# Shaping a minibinder against H/ACA ribonucleoprotein complex subunit 2

A phenylalanine on a beta strand lay at the heart of the binding site, with an acidic glutamate beside it and the nonpolar face of a helix nearby. It belonged to the target, eukaryotic H/ACA ribonucleoprotein complex subunit 2. All structures and binding effects described here were predicted by computation, and none was measured in an experiment.

Target sequence: MGTEIVVNPKAYPLPDAQLTITILDLIQQAANYKQLKKSANEATKTLNRGISEFVVMAADIESLEILLHLPLLAEDKNVPYVFVPSKQALGRACGVTRSVIACSVTSIEGS

Starting minibinder, 71 residues: NREIRRLLVILIRLFRELIRLEQKIARAEERGDYRAAARYRREAEEIREELSEVREELEELQERERRAAAQ

Computed backbone of the complex, before any changes:
């Protein structure tokens, strides 16, 4: 019983499927216009620099503990965050062939 | 291309608001504050409508750019 996807219960909030698809589409657009940082380390930097608009993380990673500093830091910086169910889908949205476990949509382009 | 970038900035801002509202809805429901959750849902619906309008405009501009580039 439970879900078709194994989702870590600490991966909160996890939006519905419609919003998830729309978020992934925005991530793809942000990547195309260089308003996206594609790793947990880079996401952390954007939060500390105050340029992150929001953070997106994958809910299907085996060890979510490696990401948990991001929700805490985001709350400290008053930056919203959200989870999507699939690191593979997040990776495709980011424009890479591998999975992505965290990314940050930024307020400025990466030029 | 500047207009596309301007619309992307607006879209990102709207998503930031929507994600923040999703967090607020979840917290309100967890504490049983269904009046607050209903208010946040109405705000989120307004944001989703604005998102739809901005996304349509962005798609139109991107399509025009693709057609111009094919010339």

The binder laid its first helix across the site and added a few contacts from its second. Each round made one or two swaps in the binder and compared the result with the baseline, the best design up to that point.

## 1. Ser52Glu

Ser52, on the binder's second helix, had no steady contact with the target. Swapping it for glutamate left predicted affinity about the same, and the starting design remained the baseline.

Glu52 found no lasting partner either, which probably explained the indifference. Elsewhere, binder Gln62 gained a hydrogen bond to target Tyr33, while binder Ile12 lost touch with target Leu26.

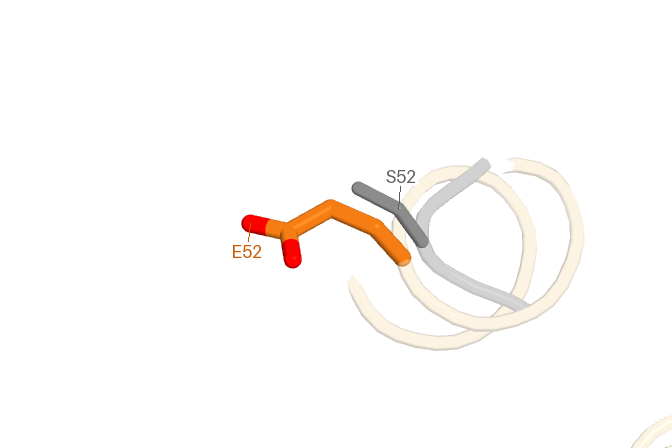
Ser52Glu, with the old side chain in gray and the new in orange; target residues, blue in the close-ups, were too distant to be drawn here. These views use one predicted model apiece and draw its polar contacts as dashes; the discussion ignores those that don't recur across predictions.

## 2. Arg27Leu

Leucine replaced Arg27, a first-helix residue that formed a salt bridge with target Glu75. Predicted affinity was lower, so the arginine stayed.

Leu27 made no stable contact, and binder Ile12, Ile19 and Gln23 lost packing against target Leu26, Tyr81 and Pro80, respectively. The charge pair had probably helped tether this end of the helix.

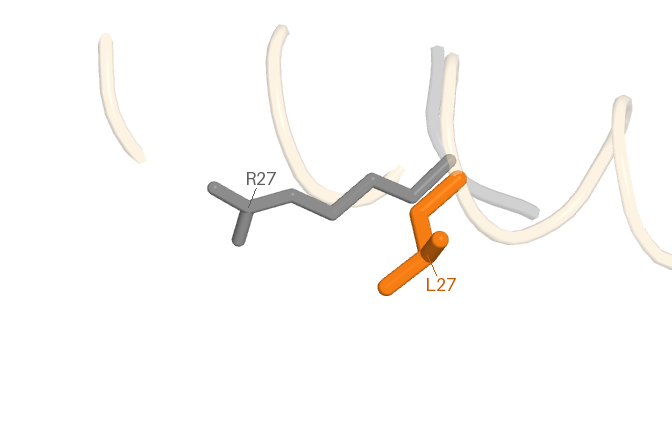
Arg27Leu, with the old binder laid onto the new pose and no target residue near enough to draw.

## 3. Phe15Trp and Arg20Pro

Both swaps fell in the first helix, where Phe15 nestled among target Leu19, Thr22, Ile23, Leu26 and Phe54, and Arg20 rested on target Pro80. The pair gave lower predicted affinity and was dropped.

The binder took a different pose, with Trp15 against target Pro13, Leu14, Pro15 and Leu19, and Pro20 without a steady partner. Tryptophan may have been too large for the pocket, and proline tends to disrupt helices, but their effects could not be separated.

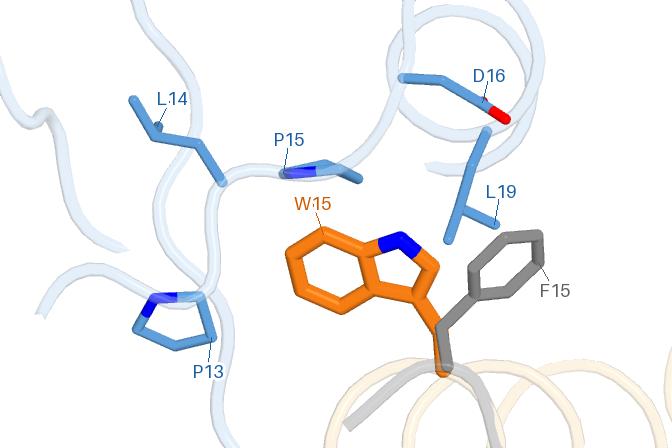
Phe15Trp beside target Pro13, Leu14, Pro15, Asp16 and Leu19, with the old binder laid onto the new pose.

## 4. Ile19Tyr

Tyrosine took the place of first-helix Ile19, which sat against target Phe54, Pro80, Tyr81 and Val82. Predicted affinity came out lower, and the baseline held.

The variant could not be placed reliably on the target. A long ring with a polar hydroxyl was plausibly a poor match for this compact nonpolar patch.

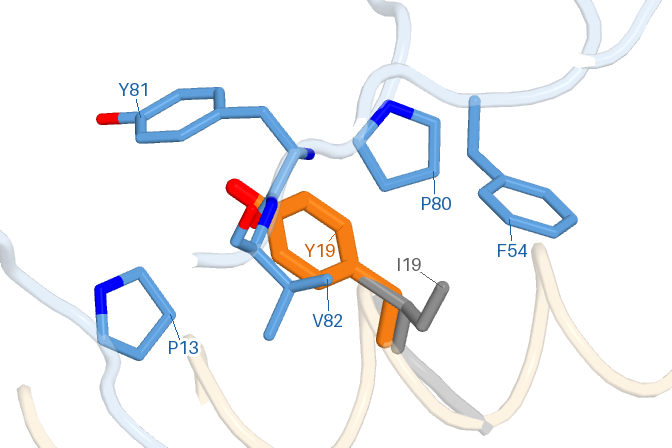
Ile19Tyr laid onto the earlier pose, among target Pro13, Phe54, Pro80, Tyr81 and Val82.

## 5. Leu51Ile

Leu51, a second-helix residue with no regular target contact, was swapped for its isomer isoleucine. Predicted affinity was higher, and this variant became the baseline.

Ile51 had no steady contact either, so the interface did not explain the gain. A change in packing between the binder's own helices was one possibility.

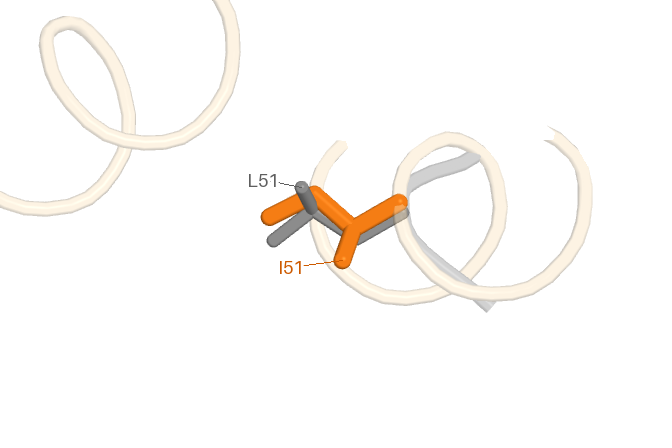
Leu51Ile, with no target residue close enough to appear.

## 6. Arg5Tyr

Near the start of the first helix, Arg5 lay against target Glu109 and formed a salt bridge with it. With tyrosine there, predicted affinity was much lower, and the swap was discarded.

No dependable pose emerged. Tyrosine could not supply a positive charge for the acidic loop residue, which likely loosened this end of the binder.

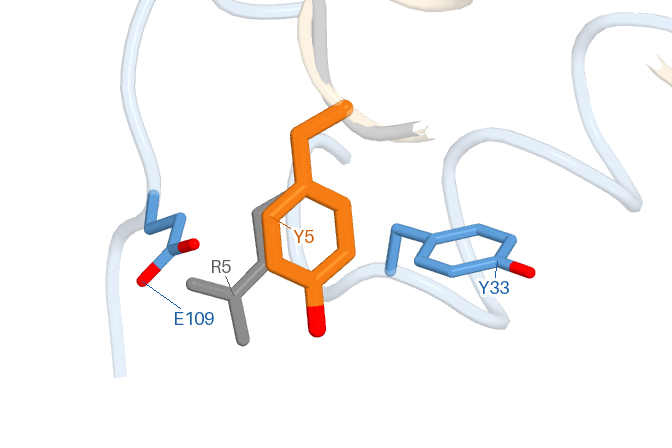
Arg5Tyr laid onto the earlier pose, near target Tyr33 and Glu109.

## 7. Ile12Leu

First-helix Ile12 touched target Gln35, Glu53 and Val105 in the baseline. Changing it to leucine gave far lower predicted affinity, so isoleucine was retained.

The binder adopted another pose, in which Leu12 met target Phe54, Pro80 and Val82, the patch previously occupied by binder Ile19. With size and greasiness nearly unchanged, shape was the likely cause: isoleucine branches next to the backbone, and leucine one carbon farther out.

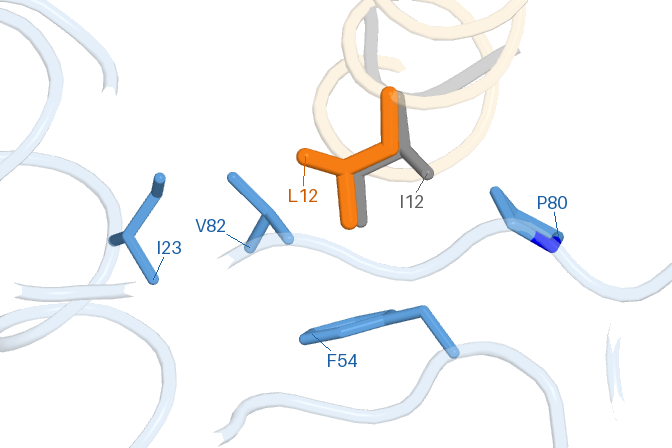
Ile12Leu with target Ile23, Phe54, Pro80 and Val82, the old binder laid onto the new pose.

## 8. Arg16Leu

Arg16, midway along the first helix, leaned on target Glu53 and Pro80 and paired its charge with Glu53. The leucine variant had much lower predicted affinity and was set aside.

Its position on the target was uncertain. Leucine offered nonpolar surface but nothing to balance the glutamate, suggesting that packing alone was insufficient here.

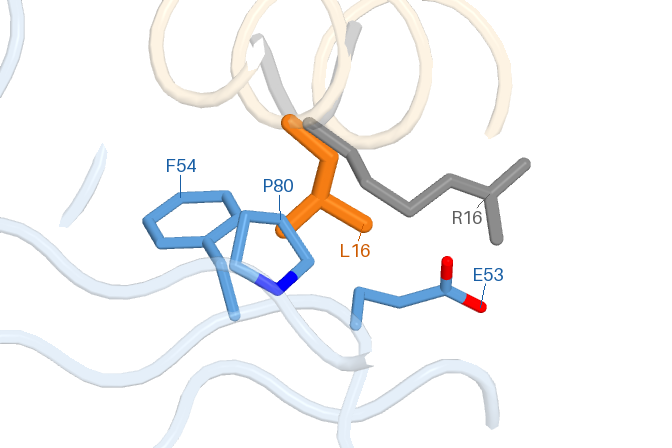
Arg16Leu laid onto the earlier pose, beside target Glu53, Phe54 and Pro80.

## 9. Arg5Asp and Arg16Met

This round replaced binder Arg5 and Arg16, the salt-bridge partners of target Glu109 and Glu53, with aspartate and methionine. Predicted affinity was far lower, and neither swap was kept.

The complex had no convincing arrangement. Asp5 may have repelled target Glu109, while Met16 had some of arginine's reach without its charge. Either or both could have been responsible.

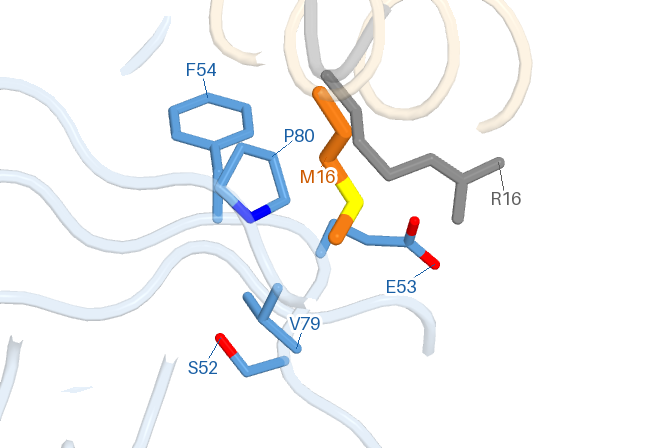
Arg16Met laid onto the earlier pose, with target Ser52, Glu53, Phe54, Val79 and Pro80.

## 10. Val9Leu and Gln62Glu

Val9, on the first helix, only grazed target Gln35 and Ser107, while Gln62, on the second, hydrogen-bonded to target Gln29 and Tyr33. Swapping them for leucine and glutamate left predicted affinity essentially unchanged, and the baseline stood.

Leu9 settled against target Ser107, and Glu62 kept only the bond to Tyr33. Binder Arg5 gained a hydrogen bond to the backbone of target Tyr33, and binder Arg13 a salt bridge with target Glu53. These changes may have cancelled out or simply mattered little.

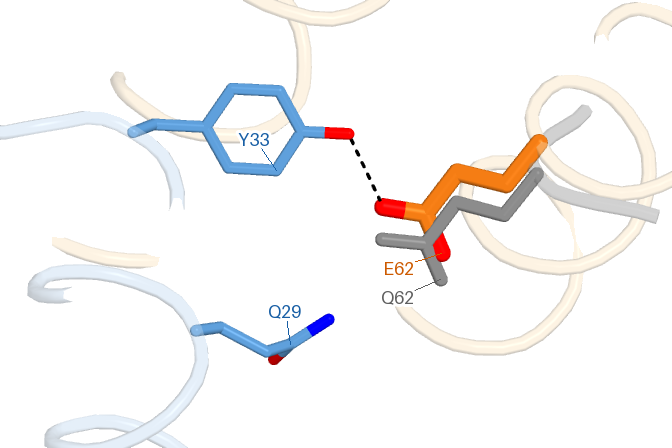
Gln62Glu beside target Gln29 and Tyr33.

## 11. Ile12Val

Valine trimmed one carbon from binder Ile12, which contacted target Gln35, Glu53 and Val105. The result was lower predicted affinity, and Ile12 remained.

Val12 lay against target Leu26, Glu53, Phe54 and Val105. Binder Val9 picked up target Ile108, but binder Gln23 lost its hydrogen bond to the backbone of target Tyr81. Valine cost less than leucine had, perhaps because it preserved isoleucine's branching while filling the space less fully.

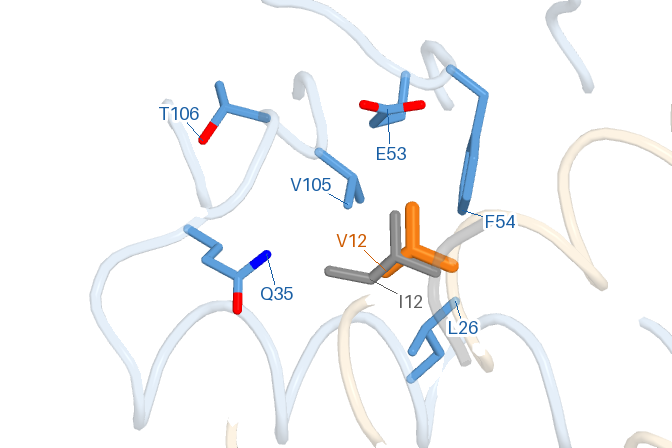
Ile12Val among target Leu26, Gln35, Glu53, Phe54, Val105 and Thr106.

## 12. Leu18Val and Ser52Glu

Valine replaced first-helix Leu18, which rested on target Leu19, and glutamate replaced binder Ser52, which had no steady partner. Together they gave higher predicted affinity, and both joined Leu51Ile in the baseline.

Val18 only brushed target Leu19, as Glu52 did target Thr22. Binder Arg48 now lay against Leu19, while binder Gln23 lost its bond to the backbone of target Tyr81. The smaller valine may have made room for Arg48. Ser52Glu had been neutral on an earlier baseline, but Leu18Val was never tried alone, so the credit belonged to the pair.

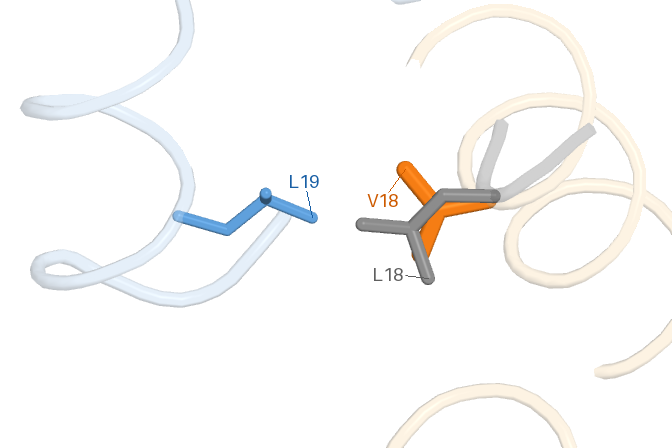
Leu18Val next to target Leu19.

## 13. Leu8Lys and Ile12Phe

On the first helix, Leu8 touched target Tyr33, and Ile12 now met target Leu26, Glu53 and Val105. With lysine and phenylalanine in their places, predicted affinity was much lower, and the baseline was kept.

No trustworthy pose was found. A bulky ring probably fitted poorly at position 12, given its sensitivity to subtler swaps, though the new charge at position 8 could also have contributed.

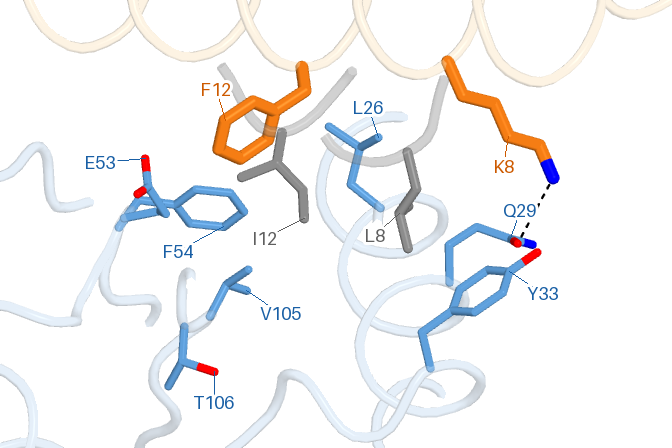
Ile12Phe and Leu8Lys with target residues including Leu26, Tyr33, Glu53, Phe54 and Val105.

## 14. Arg13Ala and Phe15Arg

First-helix Arg13 made only glancing contact with target Glu53, whereas nearby Phe15 sat among target Thr22, Ile23, Leu26 and Phe54. Swapping them for alanine and arginine made predicted affinity far lower, and both swaps were dropped.

The binder lacked a well-defined placement. Putting a charge into a largely nonpolar pocket seemed the likelier problem, although neither swap was tested separately.

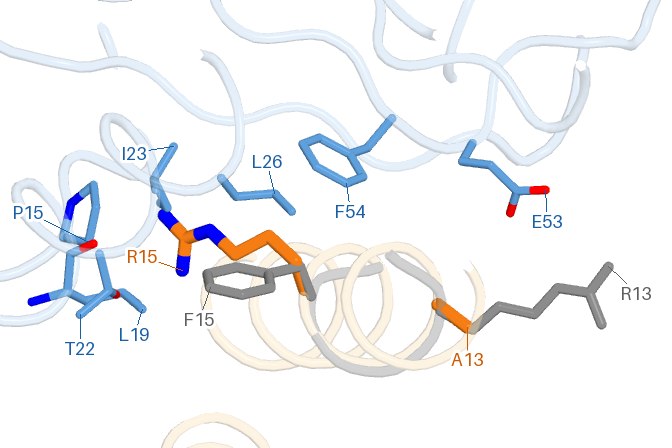
Phe15Arg and Arg13Ala laid onto the earlier pose, with target residues including Thr22, Ile23, Leu26, Glu53 and Phe54.

## 15. Ile19Ala and Arg48Glu

Binder Ile19 covered target Phe54, Pro80, Tyr81 and Val82, while second-helix Arg48 touched target Leu19 and formed a salt bridge with target Asp16. Predicted affinity for the double swap was much lower, leaving the baseline in place.

The variant could not be positioned with confidence. Alanine probably left a gap over the nonpolar patch, and Glu48 may have repelled Asp16, but each swap's share was unknown.

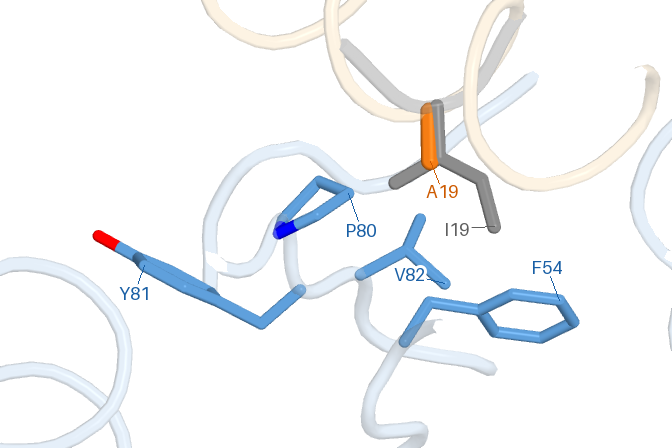
Ile19Ala laid onto the earlier pose, facing target Phe54, Pro80, Tyr81 and Val82.

## 16. Arg5Tyr

Tyrosine again replaced binder Arg5, still paired with target Glu109, this time in a baseline carrying Val18 and Glu52. Predicted affinity was lower, and the arginine was kept.

Tyr5 rested on target Tyr33, which apparently did not make up for the missing salt bridge. The penalty was smaller than in round 6, suggesting that a swap's cost depended on the rest of the binder.

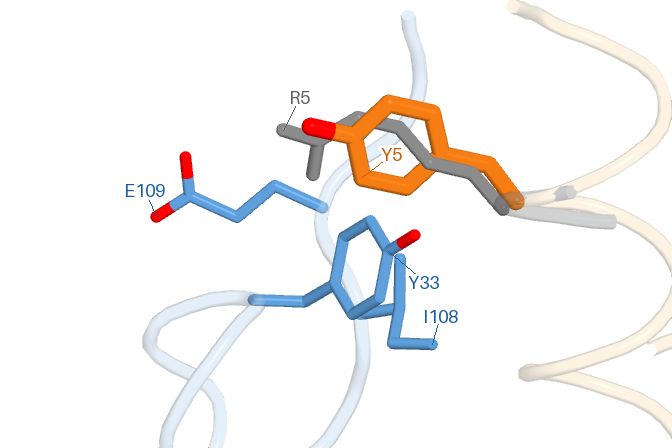
Arg5Tyr with target Tyr33, Ile108 and Glu109.

## What the predictions favored

The best design came from round 12 and carried Leu18Val, Leu51Ile and Ser52Glu. Its predicted affinity was much higher than that of the start, and its interface was modelled with confidence.

Final sequence: NREIRRLLVILIRLFREVIRLEQKIARAEERGDYRAAARYRREAEEIREEIEEVREELEELQERERRAAAQ

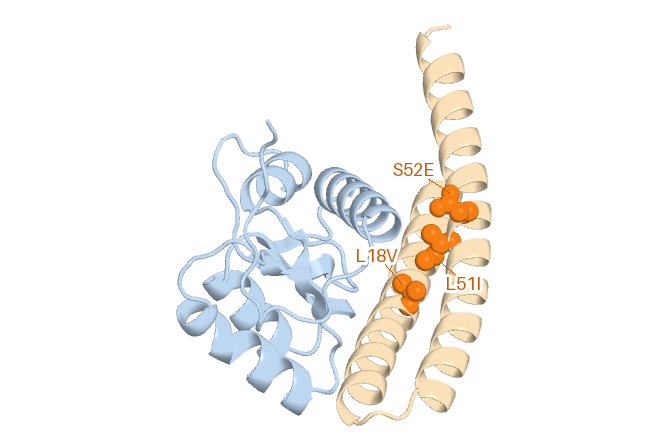
The whole final complex, with the target in pale blue, the binder in pale orange and side chains that differ from the start as orange spheres.

The predictions favored a closely fitted nonpolar stripe on the binder's first helix: isoleucine at 12 against target Leu26 and Val105, phenylalanine at 15 between the target helix and Phe54, and isoleucine at 19 over target Phe54 and Pro80 to Val82. Binder Leu8 and Leu11 extended the stripe. The evidence was firmest at 12 and 19, since 8 and 15 changed only in pairs and 11 never changed.

Around that stripe, they favored arginines facing the target's acidic residues: binder Arg5 with Glu109, Arg16 with Glu53 and Arg27 with Glu75. On the second helix, Arg48 and Arg55 paired with target Asp16 and Asp25, though their separate value was untested.

The predicted gains came from swaps at or beyond the edge of the interface. The changes to avoid, by these predictions, were removing the charge from binder positions 5, 16 or 27, and altering the size, branching or polarity of the central nonpolar side chains. A proline within the first helix was probably also unfavorable.